An asparagine on a helix of the target, an ABM domain-containing protein, stands out in this site: both CDR1 and CDR2 of the starting nanobody (VHH) close around it. The rest of the site is mostly helical, with strand and loop residues alongside. Nothing here has been measured; all structures and effects on binding are computed predictions.

Target sequence: MSRVTFVSRMTVKEGREADFVRLCKQLTEKVHASEPDTLYYEFFRLREPRRYAVIESFASQEAEEAHMNSAALAELGPGIIDCLDGEYVREYLDPFEAP

Starting nanobody: EVQLVESGGGLVQAGGSLGLSCSASGLILSSYATGWYRQAPGKQREFVARITTGGGTDYADTVKGRFTISRDNAKNTVYLQMNSLKPEDTAVYYCSSPVSEMRFYWGQGTLVTVSS

Structure prediction before any mutation:
């Protein structure tokens, strides 16, 4: 089993930041409450205007799949995506000593 | 090319029933947690129902007991059976399949109008 870690960076539409932050907080709360094998899950404001990131780390590929199957993501994901201005960019982060 | 196509929408009297279908090409629906969403005029799109890769189902509180989601893997099709319909169920209904956390494929939507 290998950990899965990535950062995703995104831009939020002008006028939608309040909605985006609210929905991201709701999603984060549910992930923390219901996903014991999600090791890290936090959204961040970047210093550039309307720029945000999320850092996610899962204990295994199975843990990532559980997150993808979650009620929380189904309920909140589309609203978060609707706030985005253009593409988000995901970058996978591998440890120096990968198994 | 990925396409999701909803069908089965229409006008129905309150208390009636309607079945929606979502057929996919270019995507295997059973590989993802496929769901139904709806958007009423002037409102934000809201979650209705989902079916997981393992076949588990979940529903919004406003539709529990009245709506049933199901999947036919051989036909690559997901269904939404809607019973005991109410005027507040009037909306455009969309199916969606999240292929990654931030990428949901969507159909074009099918209009359901419930008259009182």
């Amino acid at each position: 089993m290998s950990r899965v870690t990535f950062v995703s960076r995104m831009t939020v539409k002008e006028g939608r930041e309040a909605d985006f932050v609210r929905l991201c907080k709701q999603l984060t709360e549910k992930v923390h409450a219901s996903e014991p094998d999600t090791l890290y899950y936090e959204f961040f404001r970047l210093r550039e205007p309307r720029r945000y990131a999320v850092i996610e780390s899962f204990a295994s590929q199975e843990a990532e799949e559980a997150h993808m199957n979650s009620a929380a993501l189904a309920e909140l994901g589309p609203g978060i995506i609707d706030c985005l201005d253009g593409e988000y960019v995901r970058e996978y982060l591998d440890p120096f000593e990968a198994p | 090319e990925v396409q999701l196509v909803e069908s089965g929408g229409g006008l129905v009297q309150a208390g009636g029933s309607l079945g929606l279908s979502c057929s996919a090409s270019g995507l295997i629906l059973s590989s993802y947690a496929t769901g139904w969403y709806r958007q009423a005029p002037g409102k934000q799109r809201e979650f209705v129902a989902r079916i997981t890769t393992g076949g588990g189902t979940d529903y919004a509180d406003t539709v529990k007991g009245r709506f049933t989601i199901s999947r036919d893997n051989a036909k690559n099709t997901v269904y939404l059976q809607m019973n005991s319909l109410k005027p507040e169920d009037t909306a455009v209904y969309y199916c969606s399949s999240p292929v990654s956390e931030m990428r949901f494929y969507w159909g074009q939507g099918t209009l359901v109008t419930v008259s009182s």

Numbering runs sequentially along each chain, not by an antibody scheme, and the asparagine is target Asn69. Each mutant is made from, and compared with, the template: the best design so far, initially the starting nanobody.

Met102→Ala, in the binder's CDR3, is predicted to weaken binding. The methionine lies against target Phe43 and Tyr88, and the mutant cannot be placed reliably on the target. Alanine is probably too short to reach those aromatic rings.

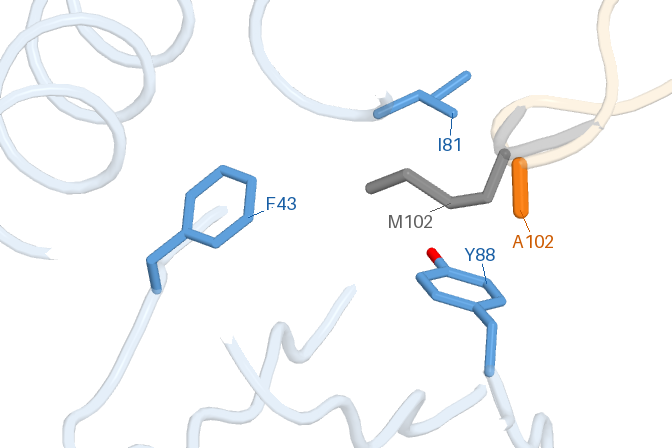
Met102→Ala near target Phe43, Ile81 and Tyr88, with the old side chain gray, the new one orange and target residues blue. Here and below, any dashes link polar atoms that lie close in one sampled model; the text follows the consensus of the predictions, so the two can differ.

Ala33→Leu, in CDR1, ranks far worse. The alanine's methyl group rests on target Asn69, whereas with leucine the binding mode is uncertain. A plausible reading is that the gap here is too narrow for a larger side chain.

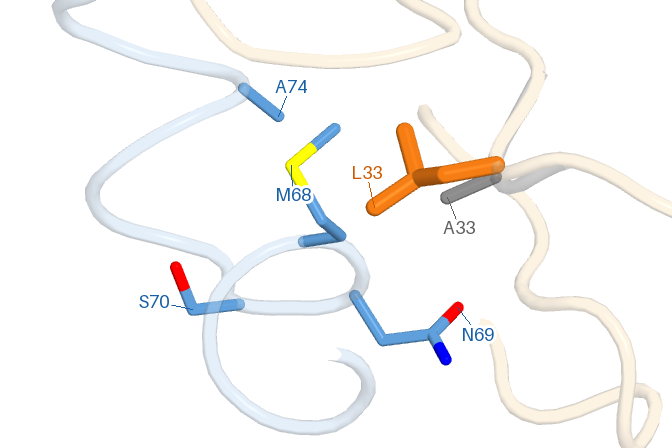
Ala33→Leu laid onto the template's pose, with target Met68, Asn69, Ser70 and Ala74.

Thr53→Tyr + Ser100→Asp is predicted to destabilize the complex greatly. In the template, Thr53 of CDR2 hydrogen-bonds to target Asn69 through both backbone and side chain, and Ser100 of CDR3 hydrogen-bonds to target Tyr88. No dependable structure emerges for the mutant. Either the bulky ring or the new charge could be responsible, and their effects cannot be separated.

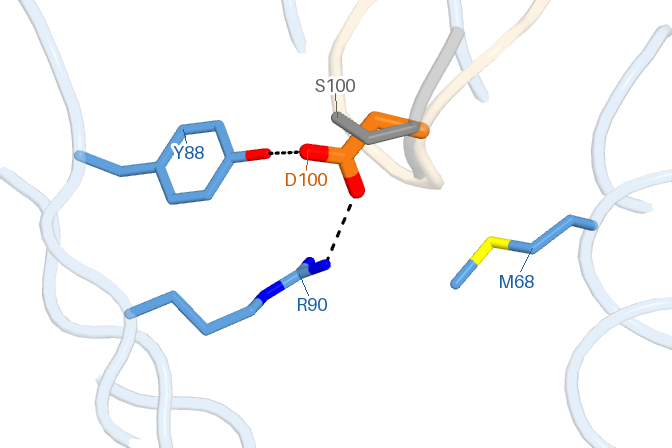
Ser100→Asp beside target Met68, Tyr88 and Arg90.

Ser100→Thr ranks better and becomes the template. Threonine keeps the hydroxyl and its hydrogen bond to target Tyr88, while binder Met102 gains a contact with target Met10. The added methyl branch may steady CDR3 in a shape that seats the methionine more fully.

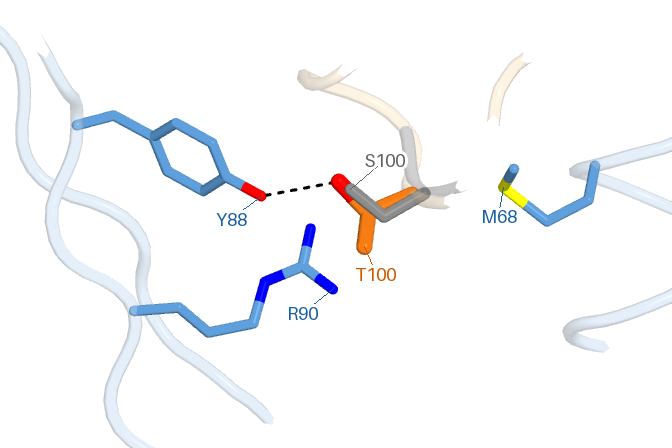
Ser100→Thr beside target Met68, Tyr88 and Arg90.

With Thr52→Ser, in CDR2, binding is predicted to weaken. Threonine sits against target Asn69, which serine only grazes, presumably because it lacks the methyl group. New contacts appear elsewhere, from binder Arg50 to target Ser70 and Ala74 and from binder Glu101 to target Met68, but they do not appear to compensate.

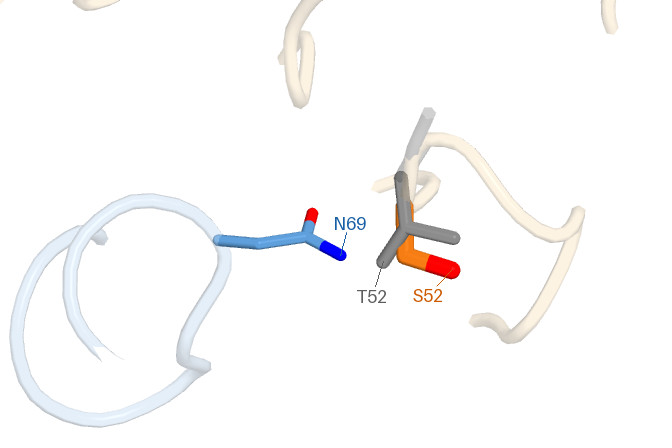
Thr52→Ser next to target Asn69.

Ala33→Thr is predicted to destabilize the complex severely. As with leucine, alanine's contact with target Asn69 gives way to an unresolved binding mode. Since a polar and a hydrophobic replacement fare alike, added bulk is the likelier cause.

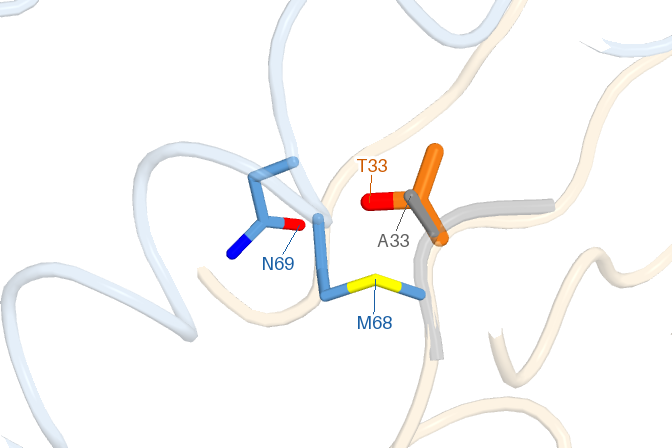
Ala33→Thr superposed on the template's pose, with target Met68 and Asn69.

Phe104→Val, in CDR3, ranks far worse. The phenyl ring covers target Gly77, Pro78 and Ile81, a nonpolar stretch suited to a broad, flat side chain. The mutant's position on the target is in doubt, but valine would be expected to leave much of this patch uncovered.

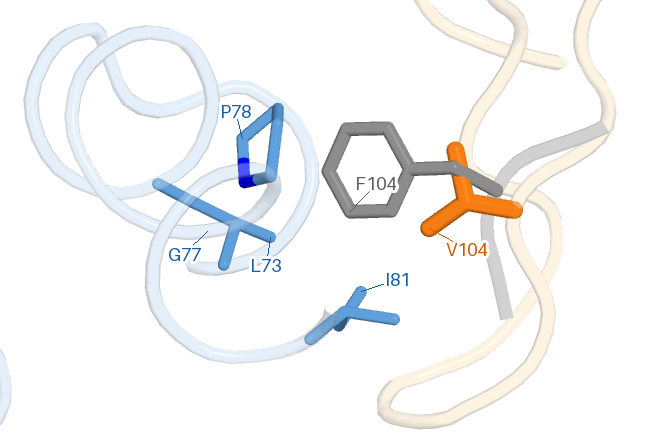
Phe104→Val laid onto the template's pose, with target Leu73, Gly77, Pro78 and Ile81.

Phe104→Leu is predicted to weaken binding sharply. Leucine is longer than valine and thoroughly hydrophobic, yet it too yields no trustworthy complex. The surface around target Pro78 seems to need the ring's breadth or shape as well as its nonpolar character.

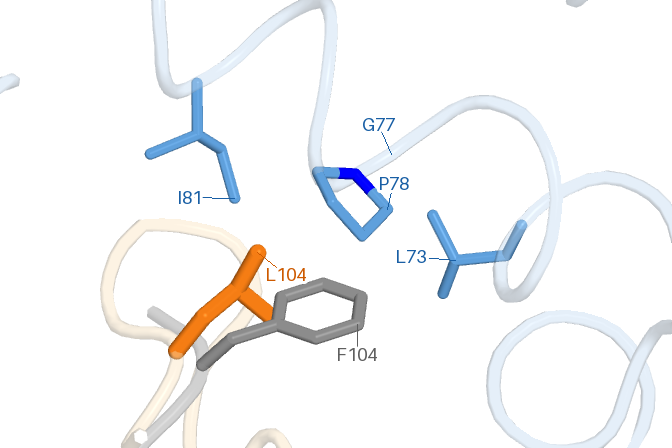
Phe104→Leu superposed on the template's pose, with target Leu73, Gly77, Pro78 and Ile81.

Arg50→Trp, in CDR2, is predicted to stabilize the complex greatly, and joins Thr100 in the template. Arginine hydrogen-bonds to the backbone of target Asn69 and touches target Ala71. Tryptophan preserves that hydrogen bond but lies against target Asn69 and Ala74 instead. The indole offers a donor NH on a rigid, largely nonpolar ring, so it probably fills the same polar role with better packing. The gain comes even though binder Glu101 loses contact with target Leu73.

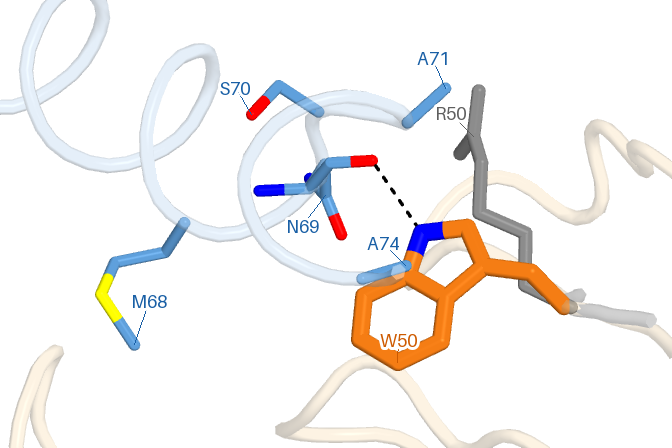
Arg50→Trp among target Met68, Asn69, Ser70, Ala71 and Ala74.

Thr53→Gly + Phe104→Ile ranks far worse. In this template Thr53 both hydrogen-bonds to and leans on target Asn69, while Phe104 spans target Leu73, Gly77, Pro78 and Ile81. The mutant lacks both the hydroxyl and the ring, and has no well-defined placement. Earlier replacements of Phe104 suggest that losing the ring could suffice, so the cost of glycine remains unknown.

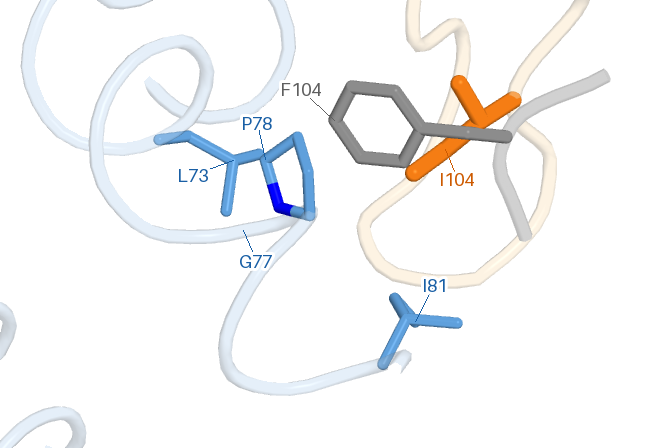
Phe104→Ile facing target Leu73, Gly77, Pro78 and Ile81.

Thr52→Ser, now made alongside Trp50, is predicted to weaken binding by a large margin. Serine again makes only glancing contact with target Asn69. This time other packing goes too: binder Thr53 against target Asn69, binder Pro98 against target Met68, and binder Glu101 against target Tyr41. Although Trp50 picks up target Ser70 and Ala71, and Glu101 target Met68, the pattern suggests that the Thr52 methyl helps position the wider interface.

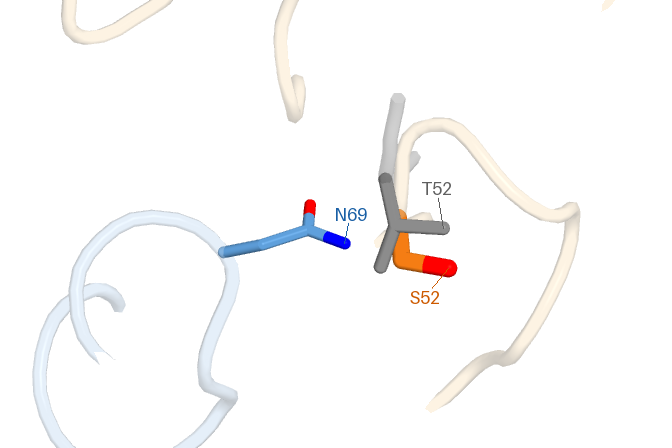
Thr52→Ser shown with target Asn69.

For Thr53→Arg, the prediction is a strongly destabilized complex. Threonine's hydrogen bonds and packing at target Asn69 are exchanged for an arrangement too uncertain to interpret. Arginine can donate hydrogen bonds, but its long, charged chain probably cannot reproduce the close geometry of a small hydroxyl residue.

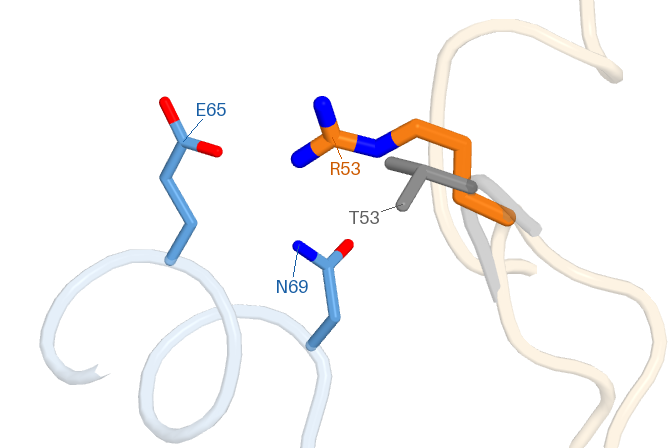
Thr53→Arg near target Glu65 and Asn69.

Asp58→Tyr + Met102→Glu is predicted to strengthen binding, and both replacements enter the template. In CDR2, Asp58 sits near the like charge of target Glu75; tyrosine removes that pairing and rests on target Ala71. In CDR3, glutamate gives up methionine's contacts with target Met10 and Phe43, but still lies against target Tyr88 and forms a salt bridge with target Arg90. Unlike alanine, it retains a long side chain.

Elsewhere, binder Thr100 loses its hydrogen bond to target Tyr88, and binder Glu101 trades packing against target Tyr41 and His67 for target Leu73. Better charge matching is a reasonable explanation for the net gain, though neither replacement can be credited alone.

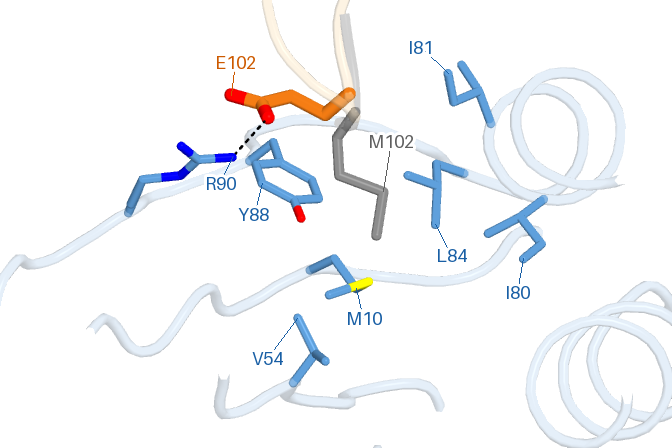
Met102→Glu with target residues including Met10, Ile81, Tyr88 and Arg90.

Glu101→Ser, in CDR3, ranks worse. Glutamate hydrogen-bonds to target His67 and touches target Leu73, but is close to the negative charge of target Glu56. Serine removes the like-charge pair, keeps the leucine contact and hydrogen-bonds to target Arg90, while binder Glu102 gains a hydrogen bond to target Ser8. The contacts do not clearly explain the decline, though the lost bond to the histidine may outweigh these gains.

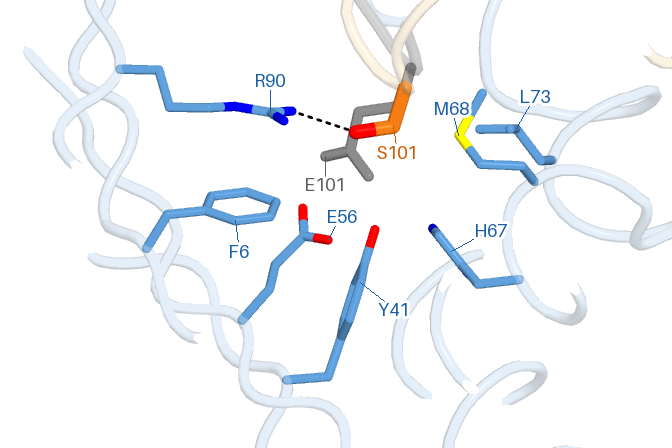
Glu101→Ser with target residues including Glu56, His67, Leu73 and Arg90.

Phe104→Val, on the current template, is predicted to destabilize the complex greatly. The ring here lies across target Leu73, Pro78 and Ile81, and without it the nanobody again finds no clear orientation. The replacements adopted in the meantime apparently do not lessen the need for phenylalanine.

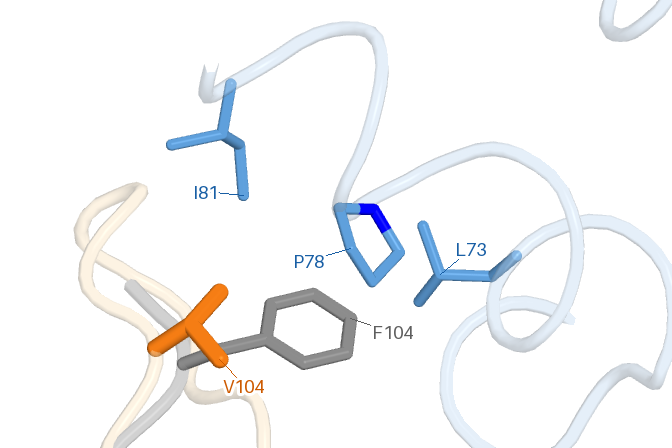
Phe104→Val overlaid on the template's pose, with target Leu73, Pro78 and Ile81.

Pro98→Phe, in CDR3, ranks far worse. Proline fits against target Met68, which phenylalanine hardly meets despite its size. Binder Trp50 and Thr53 also lose their packing against target Asn69, although binder Ala33 now touches it and binder Glu102 adds packing against target Arg90. Proline's compact, constrained ring may hold the loop in a shape that lets CDR2 settle onto the target.

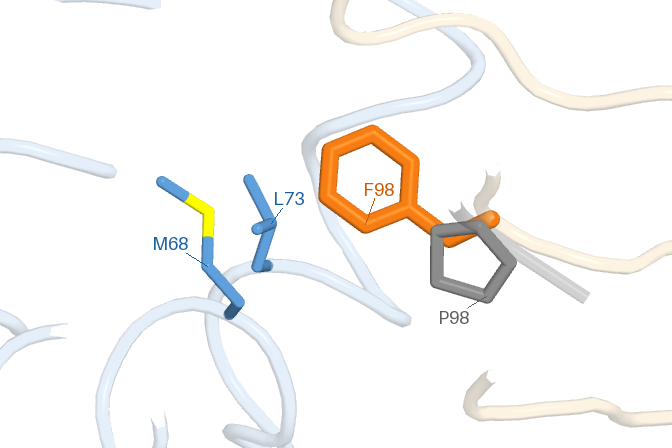
Pro98→Phe beside target Met68 and Leu73.

The best design overall carries Arg50→Trp + Asp58→Tyr + Ser100→Thr + Met102→Glu. It ranks far better than the starting nanobody, and its interface is predicted with confidence.

Final nanobody: EVQLVESGGGLVQAGGSLGLSCSASGLILSSYATGWYRQAPGKQREFVAWITTGGGTYYADTVKGRFTISRDNAKNTVYLQMNSLKPEDTAVYYCSSPVTEERFYWGQGTLVTVSS

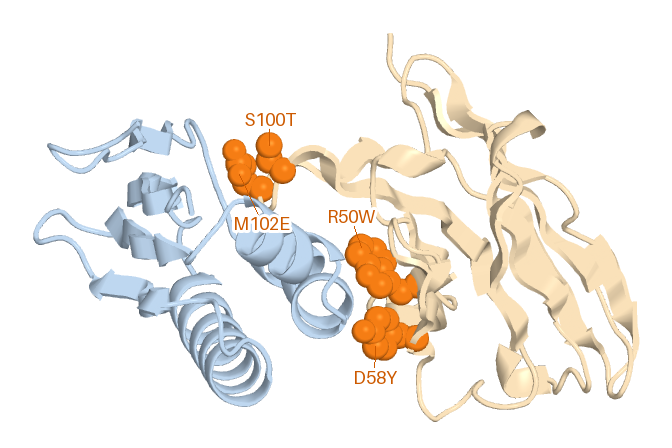
The whole final complex, with the target pale blue, the binder pale orange and the side chains that differ from the start as orange spheres.

The predictions favor a binder that fits closely around target Asn69 and covers the nonpolar patch at target Pro78. Around the asparagine, that means Trp50 for a backbone hydrogen bond plus packing, threonines at 52 and 53, and a small alanine at 33. Over the patch it means Phe104, supported by framework Tyr37 and Trp106. These framework residues are untested, as are binder Phe47, against target Ala74 and Glu75, and binder Arg45, salt-bridged to target Asp82.

In the rest of CDR3, the predictions favor Pro98 against target Met68, threonine over serine at 100, Glu101 bonded to target His67, and a side chain at 102 long enough to reach target Tyr88. Binder Tyr58 and Glu102 are favored as a pair, taking a negative charge away from target Glu75 and placing one beside target Arg90. The changes to avoid in the binder are added bulk at 33, serine at 52 or 101, arginine and probably other large residues at 53, phenylalanine at 98, and an aliphatic side chain in place of the ring at 104.